# What a Nanobody Needs to Grip a Phage Tail Assembly Chaperone: Worked Questions

The target is a phage tail assembly chaperone protein from Rhodobacterales; the sequence shown may be one domain of it.

Target sequence: MDLPITISLKRPITVDGKTIDSLTFDEPTIGAQIDYAELEDELGLAEMRHALANAGASDTGPDGIPASVSMRVTQFWIEALAGLPKGAARGIKASDQMAVNTAVDAVLSVQAAGSDEAPEVGNESPAL

The site is mostly helical. One helix supplies T74 and W77, and a longer stretch runs from Q97 to D116, mixing small or greasy residues such as A106 and L108 with polar ones such as N101 and the acidic D105. Strand residues I5 and I7, the chain start M1 and the loop S58 to P62 complete it.

The binder is a nanobody, which meets its target mainly through three loops, CDR1, CDR2 and CDR3. Its residues are numbered sequentially along the chain shown.

Starting binder: QVQLVESGGGSVQAGGSLRLSCAASGRTSNLISSAWFRQAPGKERENVAVILNFLGSTYYAESVKGRFTISRDNAKNTVYLQMNSLKPEDTAVYYCAADSDFDGVLTREEGYDYWGQGTQVTVSS

Every structure and every binding outcome here is computed, not measured. Each variant is compared with the running best, which at first is the starting binder.

## L55W and Y59W

What happens when two CDR2 residues, L55 and Y59, both become tryptophan?

Prediction: the modelled interaction gets much weaker, and the running best stays. In the running best, the binder's L55 rests against the target's T74, N101, V104 and D105, and its backbone hydrogen-bonds to D105. The binder's Y59 lies against M98 and hydrogen-bonds to N101. The variant has no reliable predicted placement, so its new contacts cannot be read. The added bulk of tryptophan may not fit, though the pair doesn't show which edit matters more.

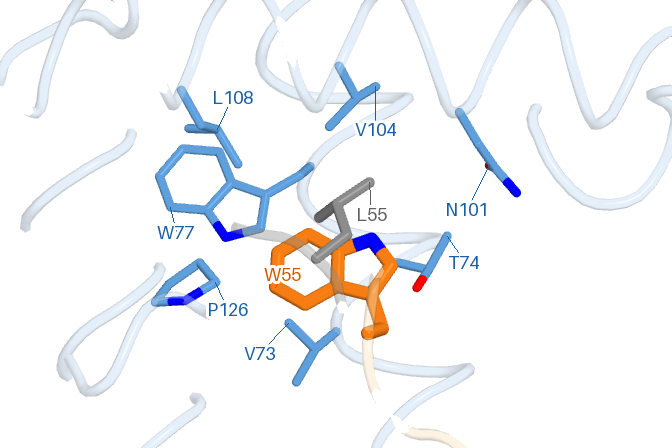
Close-up of L55W, with the old side chain gray, the new one orange and target residues including T74, W77, N101 and V104 blue. In every panel, a dashed line is a polar contact in that particular model; only those that persist from model to model count as bonds in the text.

## N30Y and D101S

Can CDR1 take a large aromatic at position 30 while CDR3 gives up a charge at 101?

Prediction: this variant ranks level with the running best, so it isn't carried forward. The backbone of the binder's N30 hydrogen-bonds to the target's S109; Y30 loses that bond but lies against A113. At 101, aspartate and serine alike make only slight contact with M1. Elsewhere, the binder's S71 loses its contact with T60. The new contact at A113 may roughly offset the losses.

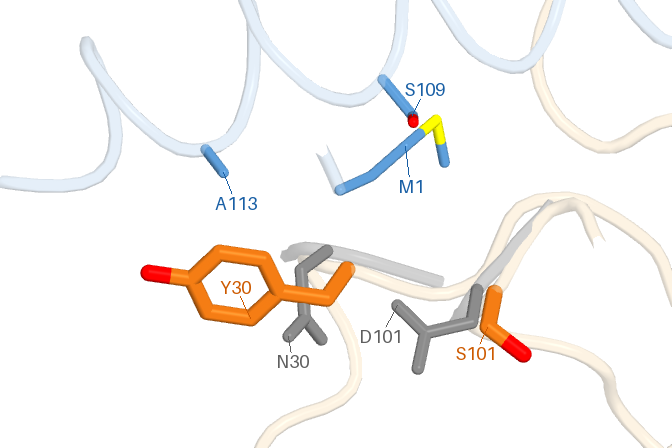
Close-up of N30Y and D101S beside the target's M1, S109 and A113.

## L52I, S57G and F102L

What if L52 and S57 in CDR2 become isoleucine and glycine, while F102 in CDR3 becomes leucine?

Prediction: this variant is predicted to bind far worse, and the running best is unchanged. The binder's F102 sits among the target's M1, I5, I7, T102, A103 and A106. L52 touches N101, T102 and D105, while S57 only grazes T74 and N101. With the edits, the model finds no trustworthy placement. Losing the aromatic ring from a greasy pocket is a plausible cause, but the edits are not separated.

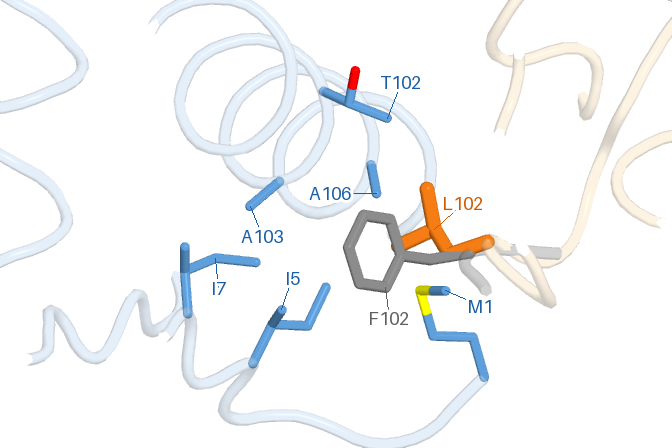
Close-up of F102L, the variant laid onto the earlier design's pose, with the target's M1, I5, I7, T102, A103 and A106.

## I51P and D101V

Does CDR2 accept proline at 51 when CDR3 swaps a charged residue for valine at 101?

Prediction: the pair is predicted to diminish binding greatly; the running best holds. The binder's I51 rests against the target's T60, and D101 has only a light touch on M1. No dependable placement emerges for the variant. Since D101 contributes so little contact, the change at 51 is the likelier suspect, but that remains an inference.

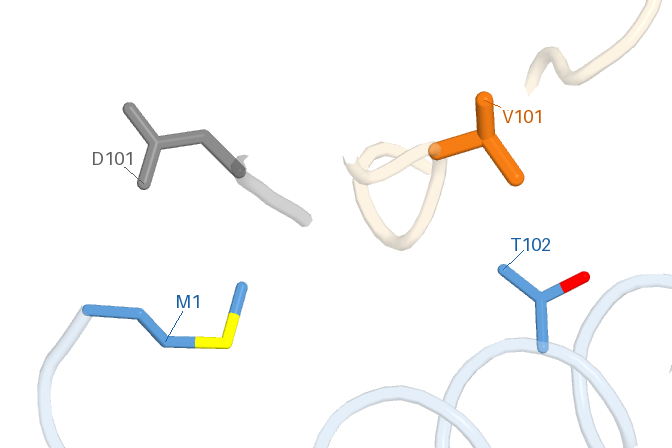
Close-up of D101V, the variant laid onto the earlier design's pose, with the target's M1 and T102.

## I32L, N53R and F54I

What follows from reshaping one greasy CDR1 residue, I32, and two CDR2 neighbors, N53 and F54?

Prediction: this variant ranks higher and becomes the running best. The binder's I32 packs against the target's D105 and A106; L32 makes only light contact with M1, A106 and S109. R53 gains a hydrogen bond from its backbone to D105, where N53 had only a slight contact. I54 keeps F54's backbone hydrogen bond to D105 and its packing against D105, L108 and S109, but gives up A112 and S125. The smaller I54 may still cover enough of the greasy surface; the gain belongs to the set.

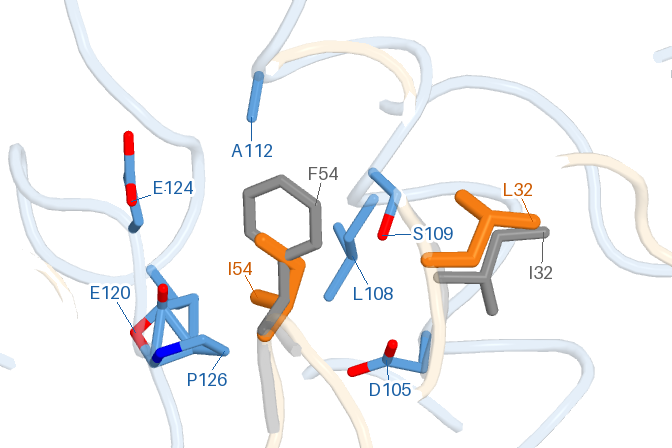
Close-up of F54I and I32L near target residues including D105, L108, S109 and A112.

## L106P and D113N

Can CDR3 exchange leucine for proline at 106, and an acid for its neutral amide at 113?

Prediction: the modelled interaction gets stronger, and this variant is the new running best. P106 keeps L106's contacts with the target's M98 and T102. Neither D113 nor N113 has a lasting contact with the target. The binder's R53 now also rests against S109, but the contacts at the edited positions don't explain the improvement.

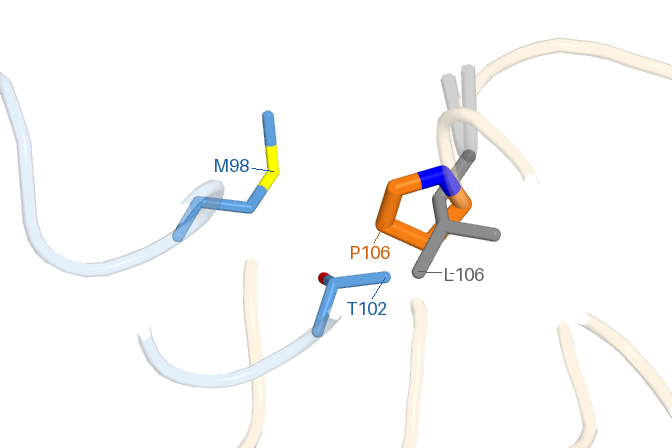
Close-up of L106P beside the target's M98 and T102.

## S33K and I54L

What does a long, charged side chain at 33 in CDR1 do, paired with leucine for isoleucine at 54 in CDR2?

Prediction: this variant ranks far lower and is set aside. The binder's S33 only brushes the target's D105, while I54 packs against D105, L108 and S109 and hydrogen-bonds to D105 through its backbone. The variant yields no placement worth trusting. K33 is much larger than serine, which may disturb a close fit, but the cause could equally lie at 54.

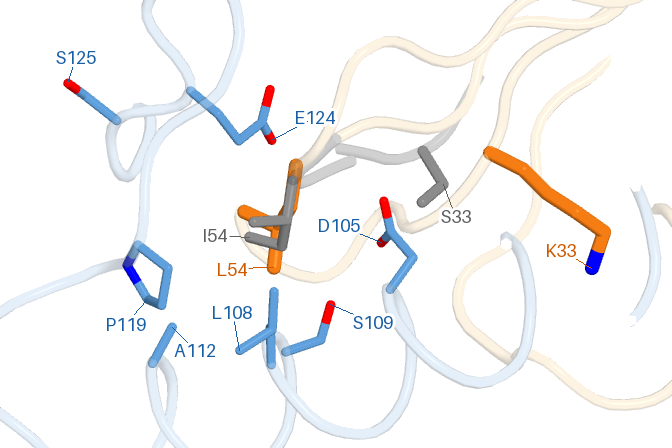
Close-up of I54L and S33K near target residues including D105, L108, S109 and A112.

## D101E and G104P

In CDR3, what if D101 gains length but keeps its charge, and G104 becomes proline?

Prediction: the pair is predicted to boost binding, and it becomes the running best. The binder's G104 has a slight contact with the target's T102; P104 reaches I7, M98, A99 and T102, though lightly. E101, like D101, has no lasting contact. Around them, L32 now rests against A106, L52 regains T102 and F102 regains I7, while R53 loses S109. Proline offers more nonpolar surface than glycine, which may help here.

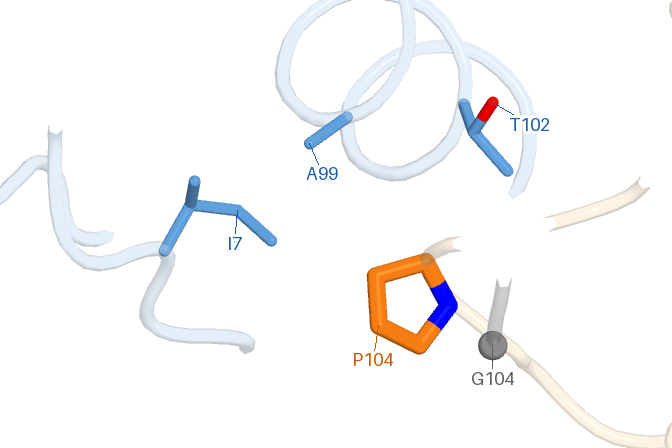
Close-up of G104P, the old binder laid onto the new pose, with the target's I7, A99 and T102.

## I54L, L55P and D103M

How does CDR2 fare with leucine at 54 and proline at 55, alongside methionine at 103 in CDR3?

Prediction: the modelled interaction becomes far weaker, so the running best remains. The binder's I54 and L55 both hydrogen-bond to the target's D105 through their backbones, and L55 also packs against T74, N101, V104 and D105. D103 only skims T102. No convincing placement survives the edits. Proline's smaller side chain may fill the L55 site poorly, but the contributions cannot be divided.

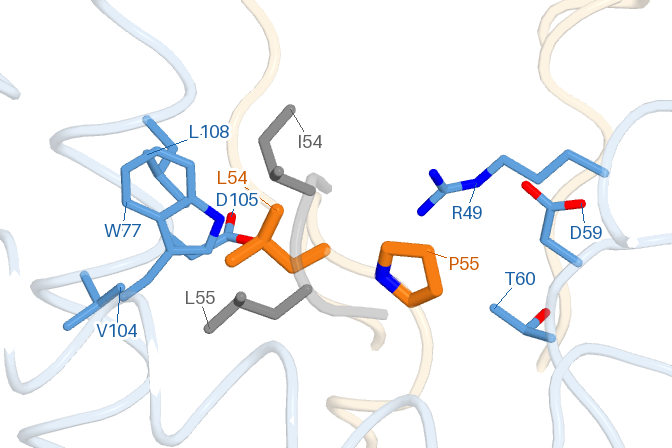
Close-up of I54L and L55P, the variant laid onto the earlier design's pose, with target residues including W77, V104, D105 and L108.

## I54V and Y59F

Can CDR2 lose a little bulk at 54 and a hydroxyl at 59?

Prediction: there is no real change in rank, and the running best is kept. V54 preserves the backbone hydrogen bond to the target's D105 and the packing against L108 and S109, losing only its packing against D105. F59 still rests against M98 but cannot make Y59's hydrogen bond to N101. The binder's S57 gains a hydrogen bond to N101, which may compensate.

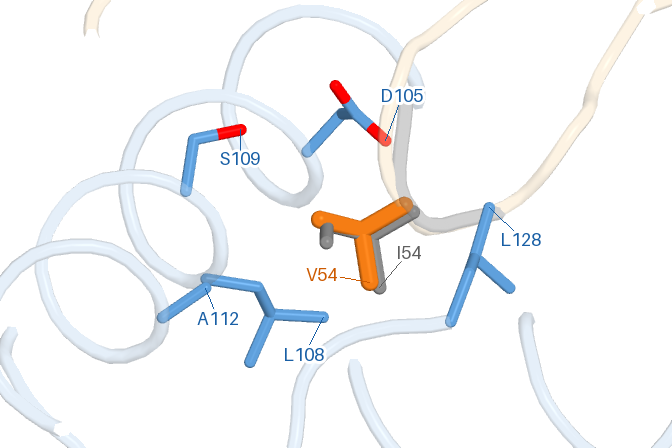
Close-up of I54V near target residues including D105, L108, S109 and A112.

## L31F, I54L and F102N

What if CDR1 gains an aromatic at 31, CDR2 has leucine at 54, and CDR3 trades its aromatic at 102 for asparagine?

Prediction: this variant is predicted to bind much worse and is not carried forward. The whole binder settles differently on the target. F31 loses L31's light contact with S109. L54 keeps the I54 contacts and adds E124, S125 and a backbone hydrogen bond to L128. N102, however, retains only M1 from F102's broad greasy contact. Polar asparagine probably suits that pocket poorly, and the additions at 54 do not rescue the variant.

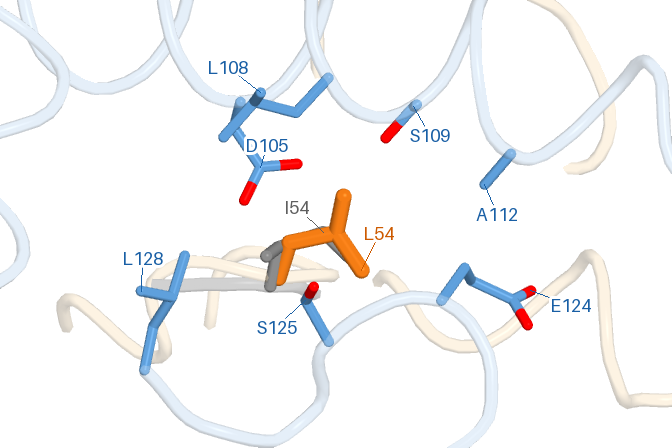
Close-up of I54L near target residues including D105, L108, S109 and L128.

## I54L and L55M

Do two neighboring CDR2 residues tolerate other greasy side chains, leucine at 54 and methionine at 55?

Prediction: this variant falls far below the running best, which stands. L54 holds the backbone hydrogen bond to the target's D105 and the contacts with L108 and S109. M55 also keeps its backbone bond to D105, but exchanges L55's packing against N101 and V104 for V73, W77 and N123. Greasiness is retained, so the contacts alone don't account for so large a loss.

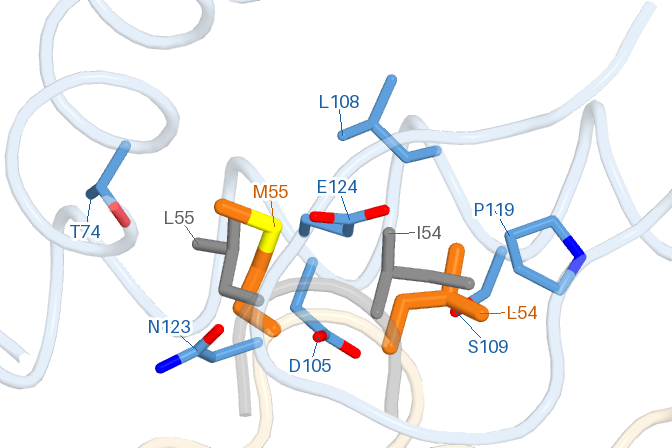
Close-up of L55M and I54L near target residues including T74, D105, L108 and N123.

## L32P and L52A

What if CDR1 has proline at 32 and CDR2 shrinks from leucine to alanine at 52?

Prediction: binding is predicted to suffer badly, and the running best is retained. P32 loses the contact that L32 makes with the target's A106. A52 still meets D105 but no longer N101 or T102. The binder's L55 also trades N101 for L108. Alanine's small size probably leaves part of the surface uncovered, though the proline may contribute as well.

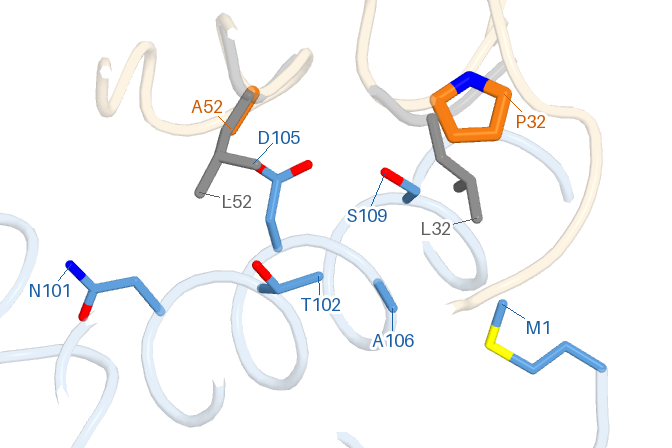
Close-up of L52A and L32P near target residues including N101, T102, D105 and A106.

## S29R, F102A and P106L

Can a positive charge at 29 in CDR1 make up for alanine at 102 and a return to leucine at 106 in CDR3?

Prediction: the variant ranks far lower, leaving the running best in place. R29 forms a salt bridge with the target's D116, where S29 has only faint contacts. But A102 keeps only M1 from F102's contacts, L106 loses M98, and the binder's L32 loses A106 as the placement moves. Alanine is too small to replace the aromatic's coverage, a likely part of the loss that the salt bridge does not offset.

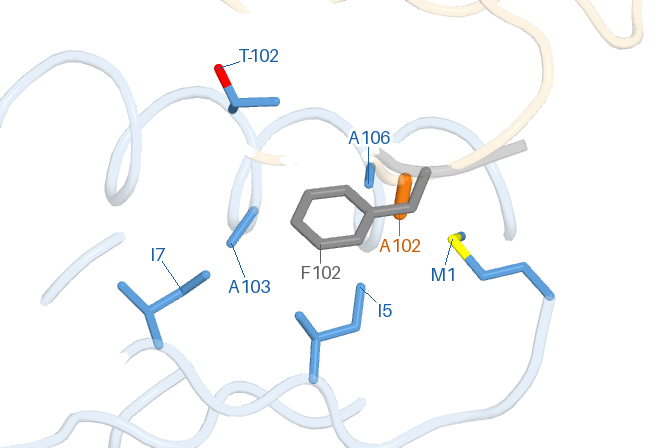
Close-up of F102A with the target's M1, I5, I7, T102, A103 and A106.

## L52R, F102Y and D103E

What if CDR2 places a positive charge at 52 while CDR3 has tyrosine at 102 and a longer acid at 103?

Prediction: the modelled interaction weakens sharply, and the running best persists. The binder's L52 touches the target's N101, T102 and D105; F102 fills the greasy pocket around I5 and I7; D103 barely meets T102. The variant's placement is too uncertain to interpret. Added polarity at 52 and 102 may be poorly suited to these largely nonpolar contacts, but no single edit can be blamed.

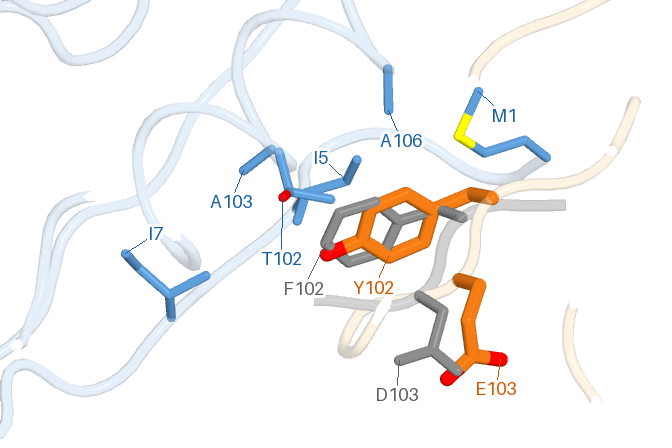
Close-up of F102Y and D103E with the target's M1, I5, I7, T102, A103 and A106.

## L32V and S57N

How does a shorter greasy residue at 32 in CDR1 combine with a larger amide at 57 in CDR2?

Prediction: this variant is predicted to bind worse, so the running best is not replaced. V32 keeps the contact with the target's A106, and N57 packs more firmly against N101 than S57 does. Yet the binder's L55 loses its packing against N101, V104 and D105, taking up W77 and L108 instead. N57's extra size may crowd L55 away from N101, but this is only an inference.

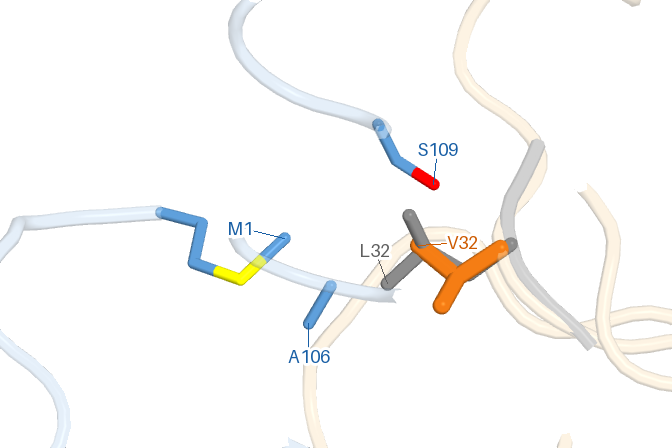
Close-up of L32V beside the target's M1, A106 and S109.

## Y59H and P106I

Can histidine stand in for tyrosine at 59 in CDR2 while isoleucine replaces proline at 106 in CDR3?

Prediction: the variant ranks lower, and the running best stays. H59 still rests against the target's M98 but loses Y59's hydrogen bond to N101. I106 retains P106's contacts with M98 and T102. The lost polar contact is a possible reason, while the contacts at 106 offer no explanation.

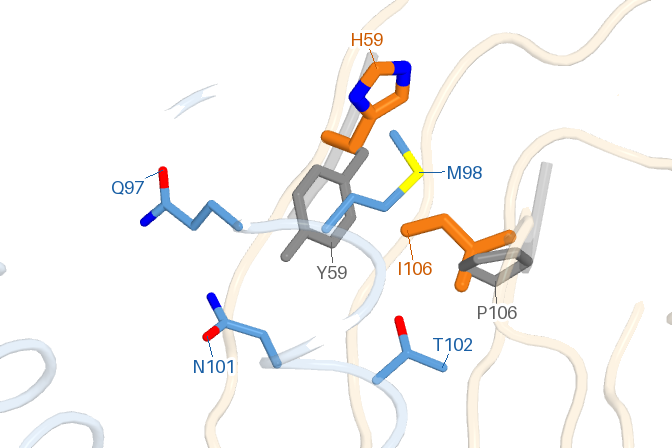
Close-up of P106I and Y59H beside the target's Q97, M98, N101 and T102.

## N30T and F102L

What if CDR1 has threonine at 30 and CDR3 has leucine at 102?

Prediction: this pair is predicted to diminish binding severely, and the running best is unchanged. The binder's N30 makes only slight contact with the target's A113, and T30 makes none that lasts. L102 loses all of F102's lasting contacts, and L32 loses A106. Leucine is greasy but lacks the aromatic ring, which may be why it cannot hold this pocket.

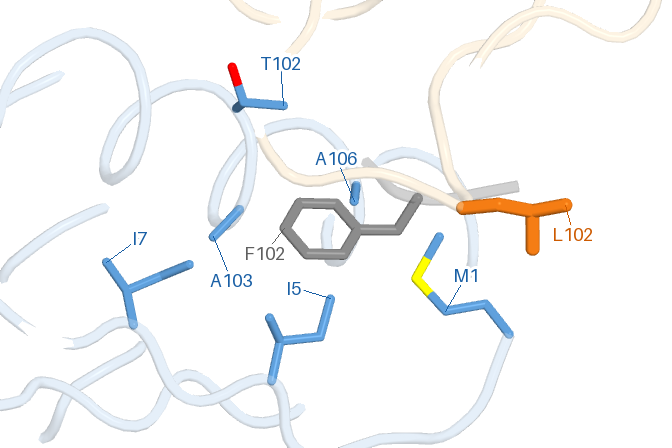
Close-up of F102L with the target's M1, I5, I7, T102, A103 and A106.

## The overall best design

The overall best is the variant that introduced D101E and G104P, which also carries I32L, N53R, F54I, L106P and D113N. It is predicted to bind far better than the starting binder, with a confidently modelled interface.

Final binder: QVQLVESGGGSVQAGGSLRLSCAASGRTSNLLSSAWFRQAPGKERENVAVILRILGSTYYAESVKGRFTISRDNAKNTVYLQMNSLKPEDTAVYYCAADSEFDPVPTREEGYNYWGQGTQVTVSS

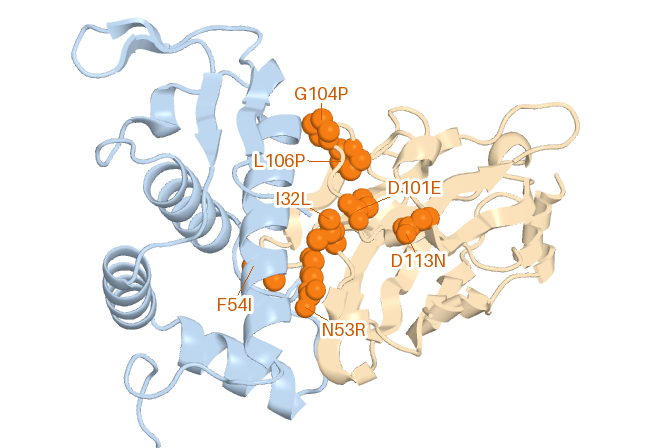
The whole final complex, with the target pale blue, the binder pale orange and the side chains that differ from the start shown as orange spheres.

## What this target wants from a binder

The predictions favor a large aromatic, specifically phenylalanine, at binder position 102, against the target's M1, I5, I7, T102, A103 and A106. Leucine, asparagine, alanine and tyrosine all accompany large losses there, though always beside other edits.

In CDR2, they favor leucine at 52 and 55, facing the region from N101 to D105. Isoleucine, alanine and arginine at 52, and tryptophan, proline and methionine at 55, all appear in much weaker variants. At 54, isoleucine is favored and valine looks tolerable, while leucine is best avoided: it recurs in poor variants, but never alone. Arginine at 53 belongs to a favorable set, where its backbone, not its charge, bonds to D105.

At 59, tyrosine offers both a surface for M98 and a hydrogen bond to N101. Phenylalanine appears tolerable; histidine and tryptophan are less promising. Isoleucine at 51, against T60, is worth keeping over proline.

In CDR1, leucine at 32 suits A106 better than valine or proline in the combinations seen. In CDR3, proline at 104 and 106 belongs to the favored design, resting near M98 and T102, although the contacts do not explain the benefit at 106. Small S33 and S57 are also sensible to retain.

Finally, the predictions advise against buying one new polar contact at the expense of the greasy core: the salt bridge from R29 to D116 does not save a variant that lacks F102.